Q: The target is a Peptidase M15A C-terminal domain-containing protein from Pseudomonadota, and the binder is a 67-residue minibinder. These are the starting sequences.
Target: MDNIQLSKNFKLSELVKSSTADRHGIDNWPTDPDVIENLKDIAEHILQPVRDYYGVAFAPNSGYRCLELNRLLKSKDNSKHRFGQAVDIEISGIPNKDLAEWIRDNLDYDKILLEFWYDNDPMSGWVHVQYVSPKENRGTCFTINRNGVFTGFRSS
Binder: QSEREREQERLERELALLEEEFEKERENFFNYEAENGKINQASYKTMHAYHDKIVLLKKQIKEVKRQ

Folding the sequences together gives this model.
């Protein structure tokens, strides 16, 4: 299995690693060329610009999910993770609300979800980002935390 | 292996299991919302309970690493 360079600082292995898959003996390595192209797209359009701007090395917490892994997690077969169109990220030292806002203000994206971020802990939570294509990207933003699900980015 | 290292390994295994359960409940929550156009309050509360446990466990691991 080739560890393809998806962008300047991101390799395929970083977008497909999963401790859940490993614990269950699931091979989470993609073989579909369309998935690999989607992973290249999200690396080039989301991950690499973020890496370039902040100058801090990171890897996604979660990225591609094969069908078996996705079903183990009780997710729908058409989840964006199934097709390499979603990543969950956080960067050490960067508040996740700031990260979400920078992506919203500077990049093209399908959906951003600020998850479990609280203003009394700027390092809390993570950022979920979806990328499809310039024609199909919706550019929507949501927050989910202890207080509910909201349009836009908010603390509580 | 020192006692601190054994404790850290035990806590990290517990964390991995909690994170898996949280992932499952997070996906269940989003699937229900996508299908029904409304939040399942029981799923939402369960997801938050797992998240709270994860936060506390991460604090424990950080504390063990400082010793």
């Amino acid at each position: 299995m080739d560890n393809i360079q998806l962008s300047k600082n991101f390799k395929l292995s970083e977008l497909v690693k999963s401790s859940t898959a490993d614990r269950h003996g699931i091979d989470n390595w993609p073989t579909d060329p369309d998935v690999i192209e989607n992973l290249k797209d999200i690396a080039e359009h989301i991950l690499q610009p973020v890496r370039d701007y902040y100058g801090v090395a990171f890897a996604p917490n979660s990225g591609y999910r094969c069908l078996e892994l996705n079903r183990l997690l009780k997710s729908k077969d058409n989840s964006k993770h199934r097709f390499g169109q979603a990543v969950d990220i956080e960067i050490s030292g960067i508040p996740n609300k700031d990260l979400a806002e920078w992506i919203r203000d500077n990049l093209d994206y399908d959906k951003i979800l600020l998850e479990f971020w609280y203003d009394n802990d700027p390092m809390s939570g993570w950022v979920h980002v979806q990328y499809v294509s310039p024609k199909e990207n919706r550019g929507t933003c949501f927050t989910i935390n202890r207080n509910g699900v909201f349009t836009g980015f908010r603390s509580s | 292996q020192s006692e601190r290292e054994r404790e850290q390994e035990r806590l990290e295994r517990e964390l991995a299991l909690l994170e898996e359960e949280f992932e499952k409940e997070r996906e269940n929550f989003f699937n229900y919302e996508a299908e029904n156009g409304k939040i399942n309050q029981a799923s939402y509360k369960t997801m938050h309970a797992y998240h709270d446990k994860i936060v506390l466990l991460k604090k424990q691991i950080k504390e063990v690493k400082r010793q």
How does the starting design sit?

A: It lays two helices on the target. In helix 1, binder Glu20 pairs with target Arg23 and also meets Thr20 and His24, Glu23 and Glu27 reach toward Leu73 and Ser75, and Arg26 forms salt bridges with Asp88 and Glu115. Phe22, Phe29 and Phe30 cover Phe116, Trp126, Leu113, Ile144 and Val149. In helix 2, Tyr44 hydrogen-bonds to the target backbone from Asn145 to Gly148, with Met47, His48 and His51 around Phe116. All of this, poses and outcomes alike, is estimated by computation from predicted interfaces; nothing has been measured.

Q: Take K24E/Y44Q first, one replacement in each helix. What happens?

A: The modelled interaction gets weaker, so the starting design remains the running best. Lys24 lies on Leu73, and Tyr44 packs on Arg146 and Gly148 besides its backbone hydrogen bonds. The mutant's pose is too uncertain to show what replaces these contacts. Glutamine is polar but lacks tyrosine's aromatic ring, which may matter here.

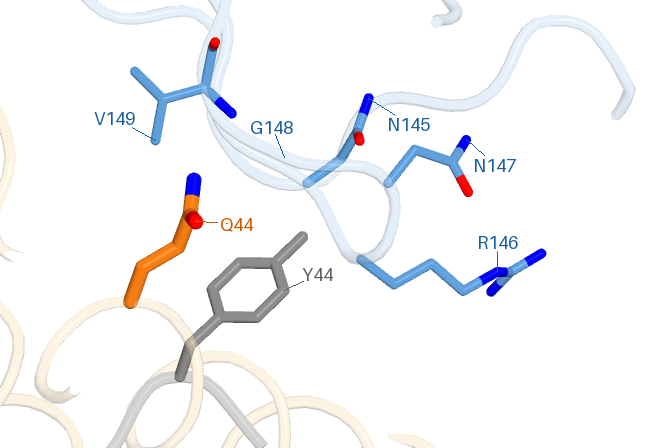
Y44Q beside target residues Asn145 to Val149, with the old side chain gray, the new one orange and the target blue. Only one of the repeated predictions is pictured each time, with dashes for its possible hydrogen bonds; the discussion ignores those that don't recur across predictions.

Q: And E23F/R26F/H51G/D52E on the same design?

A: This mutant is disfavored by the calculation, and the running best stays. Glu23 hydrogen-bonds to Thr20, Arg26 bridges Asp88 and Glu115, and His51 packs on Phe116 and Trp126; Asp52 makes little contact. No reliable new pose emerges. Phenylalanine has no charge to offer Asp88 or Glu115, a likely part of the loss, though four replacements came together.

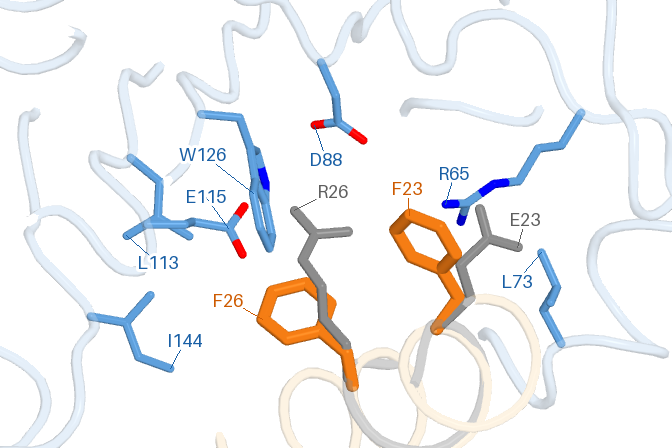
R26F and E23F, laid onto the earlier design's pose, near target Arg65, Asp88, Glu115 and Trp126.

Q: What about E20D/F22L/A34K/Y44K?

A: It is inferior by the score, and the running best is unchanged. Glu20 pairs with Arg23, Phe22 covers Phe116 and Trp126, and Tyr44 holds the 145–148 backbone, while Ala34 has no steady partner. The new contacts can't be read with confidence. Lysine at 44 would put a positive charge near Arg146, one plausible problem among four replacements.

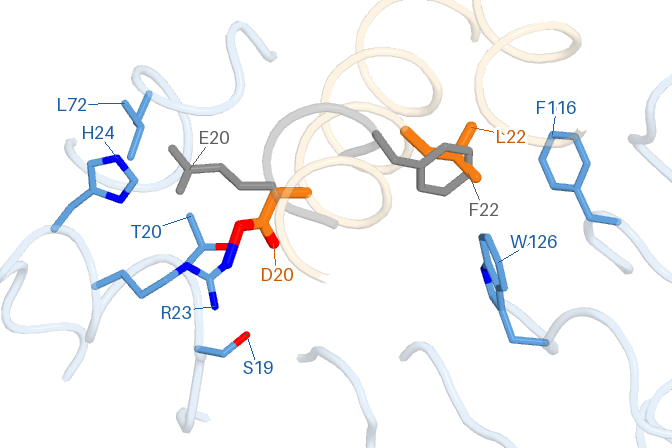
E20D and F22L near target Arg23, His24, Phe116 and Trp126.

Q: Next, E20F/E23S/R26Q/F30A, all in helix 1?

A: This combination is predicted to impair binding, so it is not carried forward. It replaces the charged residues facing Arg23, Asp88 and Glu115, and shrinks Phe30, which rests on Leu113 and Ile144. Again the modelled pose is unreliable. Losing charge and bulk together probably hurts, but the individual shares can't be separated.

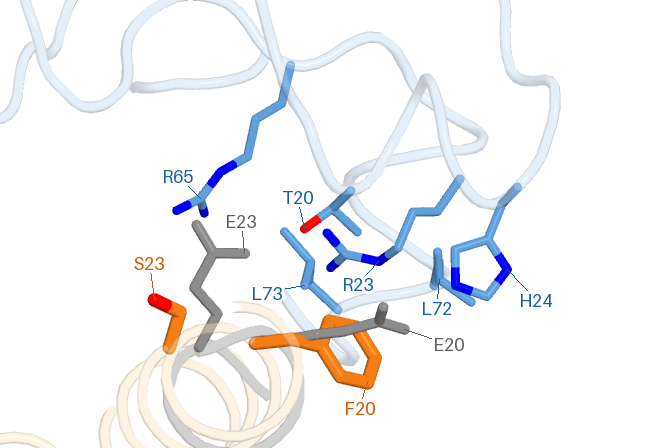
E20F and E23S, laid onto the earlier design's pose, near target Thr20, Arg23, His24 and Leu73.

Q: Try N31M/A34S, further along helix 1.

A: It is predicted to be tolerated, with the score about level, and the running best stays. Asn31 hydrogen-bonds to the Lys74 backbone and touches Ser75 and Lys76; Met31 keeps only Lys76. Position 34 has no steady contact either way, and Tyr44 gains packing on Ile144. Methionine can't replace asparagine's hydrogen bond, yet the prediction hardly registers the loss.

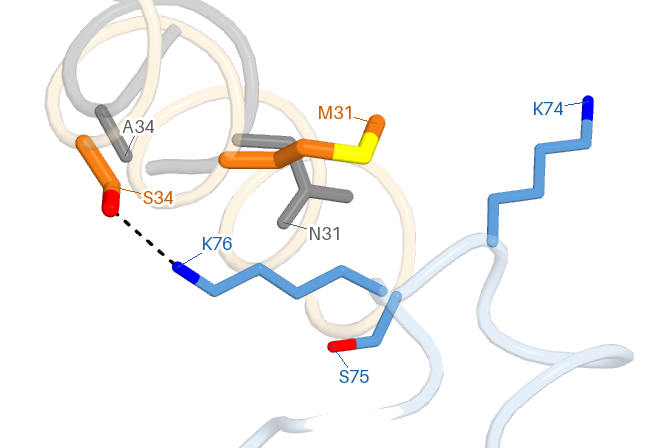
N31M and A34S near target Lys74, Ser75 and Lys76.

Q: And F30L/N31Q?

A: The calculation sees no real difference, and the running best is kept. Leu30 makes only slight contact with Leu113 and Ile144, where Phe30 packed firmly. Gln31 trades the hydrogen bond to the Lys74 backbone for one to Ser75, and still lies on Ser75 and Lys76. His51 loses Trp126. Leucine is smaller but still greasy, which may be why the change is tolerated.

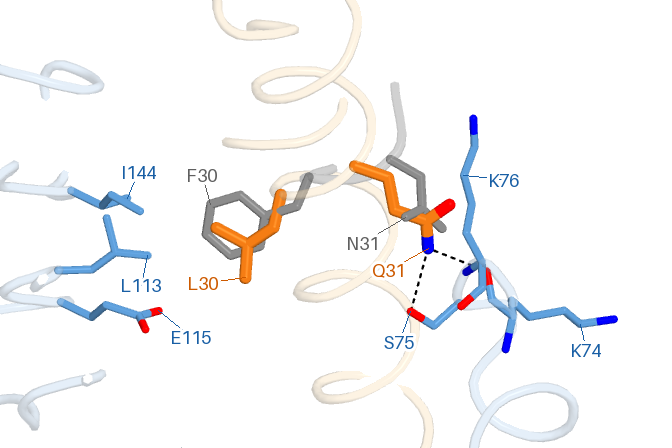
N31Q and F30L near target Ser75, Lys76, Leu113 and Ile144.

Q: Now N31S/H48T, one replacement per helix?

A: The modelled interaction gets much stronger, and this mutant becomes the running best. The contacts don't explain why. Ser31 keeps Lys76 but gives up Lys74 and Ser75; Thr48 keeps Phe116 and Arg146 but loses Asn145, including the hydrogen bond to its backbone. Glu23 also loses its hydrogen bond to Thr20. The gain belongs to the pair, since neither replacement is tested alone.

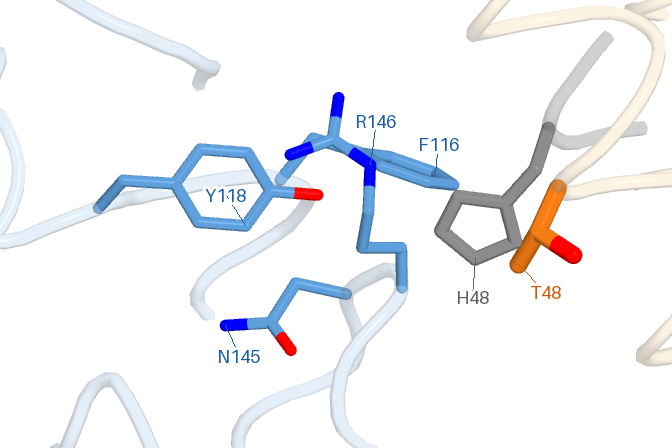
H48T near target Phe116, Tyr118, Asn145 and Arg146.

Q: On that new running best, what does I39T/T48K do?

A: It is predicted to be badly damaging, and the running best holds. Ile39, in the loop between the helices, packs on Val149, and Thr48 on Phe116 and Arg146. The mutant's pose is not dependable. Lysine beside Arg146 sets two positive charges close together, and threonine is less greasy than isoleucine; either could contribute.

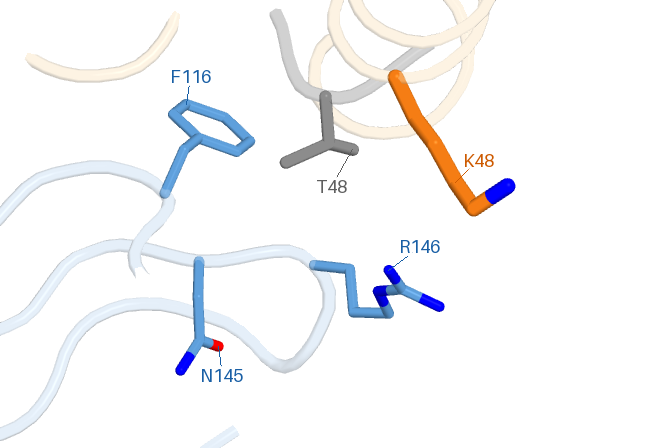
T48K near target Phe116, Asn145 and Arg146.

Q: What of E23W/S31Y, two large aromatics in helix 1?

A: This one is far inferior by the score, so it is dropped. In the running best, Glu23 has a salt bridge with Arg65 and packs on Leu73, despite lying near the like-charged Asp88. Trp23 gives those up for packing on Trp126. Tyr31 still rests on Lys76, but Glu35 loses its salt bridge there. The lost charge pairing with Arg65 is a reasonable suspect.

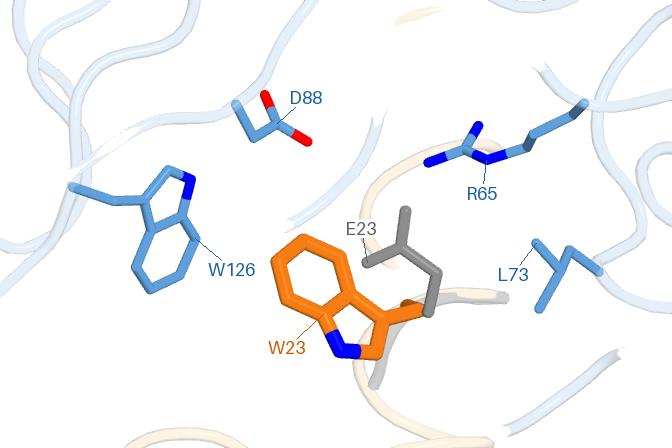
E23W near target Arg65, Leu73, Asp88 and Trp126.

Q: Then E27Q/N28I, still on the N31S/H48T design?

A: The pair is predicted to improve binding and becomes the running best. Gln27 loses Glu27's salt bridge with Arg65 but keeps its hydrogen bond and packing on Ser75. Ile28 packs on Lys74, where Asn28 had no steady contact, and Glu23 now packs on Arg65. The added greasy contact may help, though the two replacements aren't separated.

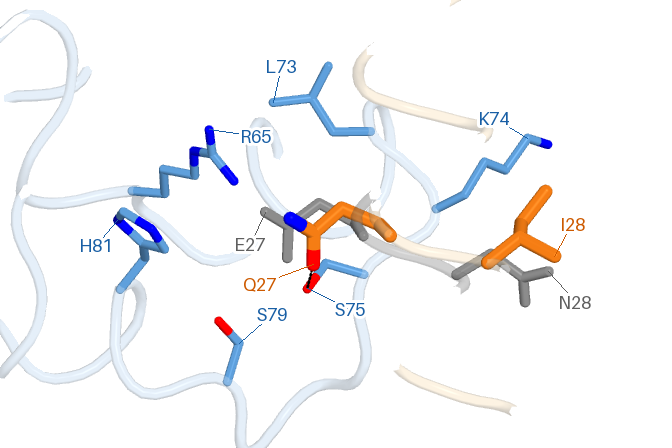
E27Q and N28I near target Arg65, Leu73, Lys74 and Ser75.

Q: With those in place, F30L/H51N?

A: The score barely moves, so the running best stands. Leu30 makes only light contact with Leu113 and Ile144, and Asn51 keeps Phe116 but loses Trp126. Tyr44 and Met47 both lose Ile144, and Glu23 comes near Asp88. These smaller side chains cover less surface, yet the calculation tolerates them together.

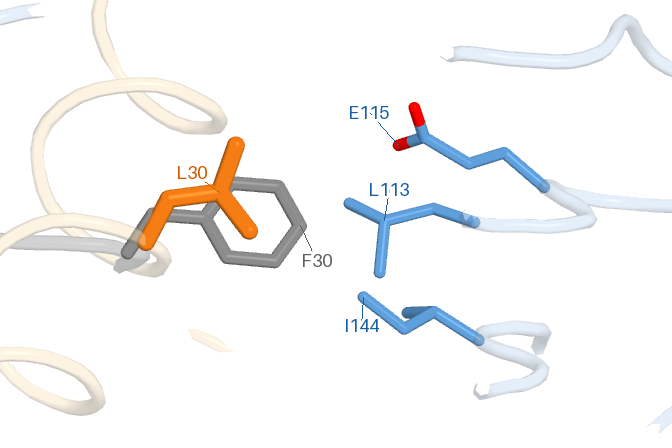
F30L near target Leu113, Glu115 and Ile144.

Q: And E23D/Y44W?

A: It is strongly disfavored by the calculation and not kept. Asp23 retains the Arg65 salt bridge and Leu73 but no longer packs on Arg65. Trp44 still packs well, adding Gly148, but hydrogen-bonds only to the Asn145 backbone, losing Arg146 and Gly148. Phe30 loses Ile144, while Arg26 gains packing on Glu115 and Glu33 a salt bridge with Lys111. Tryptophan's larger ring system may suit this strand less well than tyrosine.

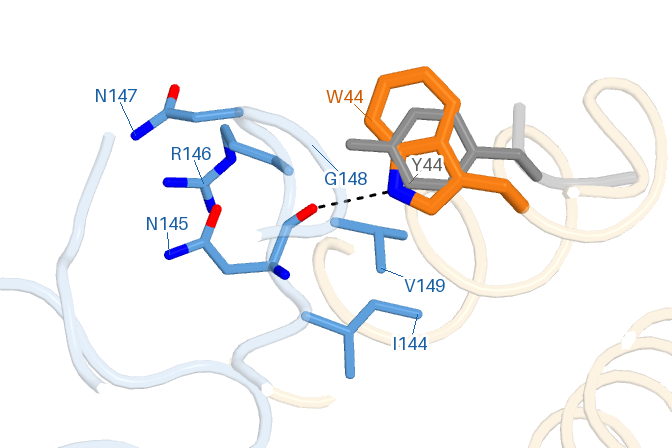
Y44W near target Ile144, Asn145, Arg146 and Gly148.

Q: What about Y44Q/H51F?

A: The modelled interaction gets weaker, and the running best remains. Gln44 keeps hydrogen bonds to the Asn145 and Arg146 backbone but loses the one to Gly148 and the packing on Ile144 and Arg146. Phe51 still covers Phe116 and Trp126, while Met47 loses Ile144. The missing aromatic ring at 44 is a likely factor.

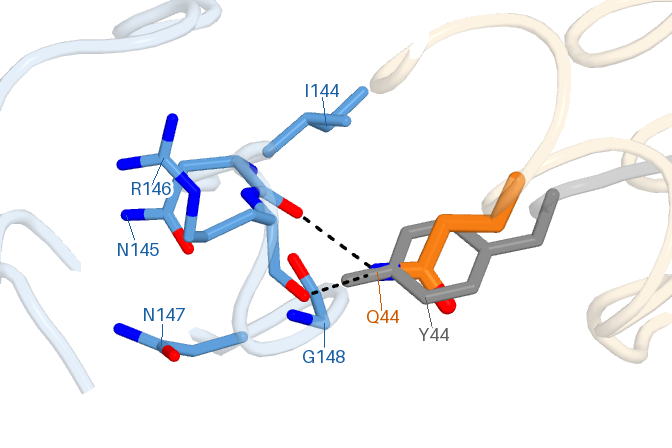
Y44Q near target Ile144, Asn145, Arg146 and Gly148.

Q: Next, Q27E/I28S/F30L/Y44F?

A: This mutant is inferior by the score, leaving the running best in place. Glu27 regains the Arg65 salt bridge, but Ser28 loses Lys74 and Leu30 loses Ile144. Phe44 packs on Asn145, Arg146 and Gly148 without any backbone hydrogen bonds, as expected once the hydroxyl is gone. That loss may weigh on the result, though four replacements share it.

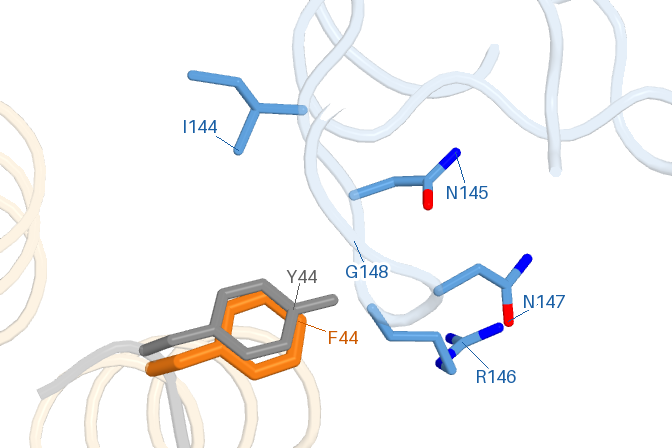
Y44F near target Ile144, Asn145, Arg146 and Gly148.

Q: And F30L/E33L/H51N/L56A?

A: The combination is predicted to be advantageous and becomes the running best. Leu33 now packs on Val149, where Glu33 had no steady contact, and Phe29 gains Val149 too. Leu30 and Asn51 make the lighter contacts seen before, and position 56 touches nothing steadily. F30L/H51N was roughly neutral on the same parent, so the gain seems to come with E33L, L56A or both; a greasy leucine beside Val149 is a sensible reason.

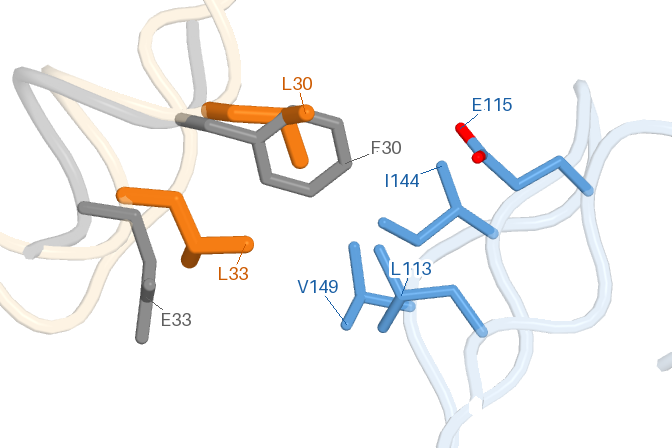
F30L and E33L near target Leu113, Glu115, Ile144 and Val149.

Q: On that design, E20N/F29M?

A: It is predicted to be severely damaging, and the running best is unchanged. Asn20 loses the Arg23 salt bridge and its contacts with Thr20 and His24, packing on Leu73 instead. Met29 keeps Ile144 but loses Val149, as does Leu33. Leu30 regains Leu113 and Tyr44 gains Gly148. Asparagine carries no charge to pair with Arg23, a probable part of the drop.

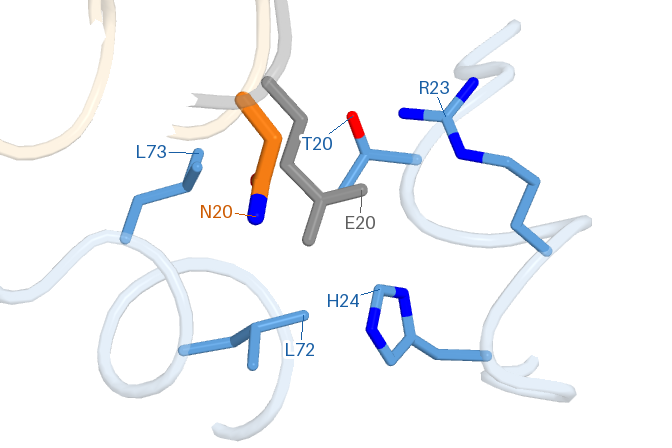
E20N near target Thr20, Arg23, His24 and Leu73.

Q: Which design stands as the overall best?

A: The one carrying E27Q/N28I/F30L/N31S/E33L/H48T/H51N/L56A, scored far above the start by the calculation. Its modelled interface is confident.
Final binder: QSEREREQERLERELALLEEEFEKERQIFLSYLAENGKINQASYKTMTAYNDKIVALKKQIKEVKRQ

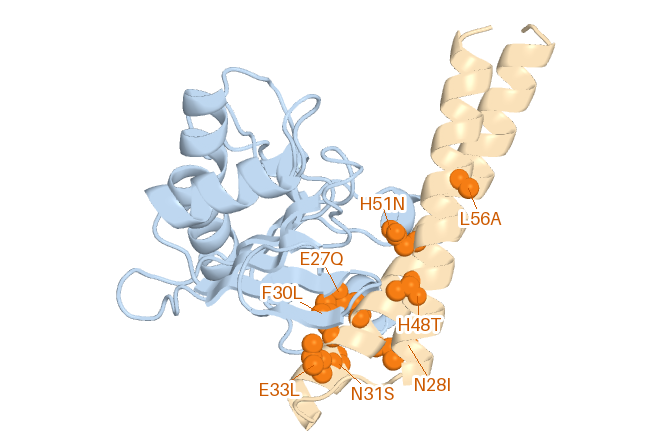
The whole final complex, target pale blue and binder pale orange, with side chains that differ from the start as orange spheres.

Q: So what does this target want from a binder?

A: The predictions favor keeping four polar anchors: Glu20 for Arg23, Glu23 for Arg65, Arg26 for Asp88 and Glu115, and Tyr44 for the 145–148 backbone. Every mutant that replaces one of them scores worse, though always with other replacements alongside. Tyrosine's ring and hydroxyl both seem useful, since Gln, Lys, Trp and Phe at 44 all appear in weaker mutants.

Greasy side chains suit positions 22, 29, 33 and 39, near Phe116, Trp126, Ile144 and Val149. Leucine is tolerated at 30, while alanine appears only in a weaker combination. Ile28 over Lys74 looks helpful as part of its pair. Small polar residues fit at 31, 48 and 51, although why Ser31 and Thr48 score so well together remains unexplained.

What to avoid, with the same doubt about combined edits, is uncharged residues at 20, 23 and 26, and lysine near Arg146 at 44 or 48.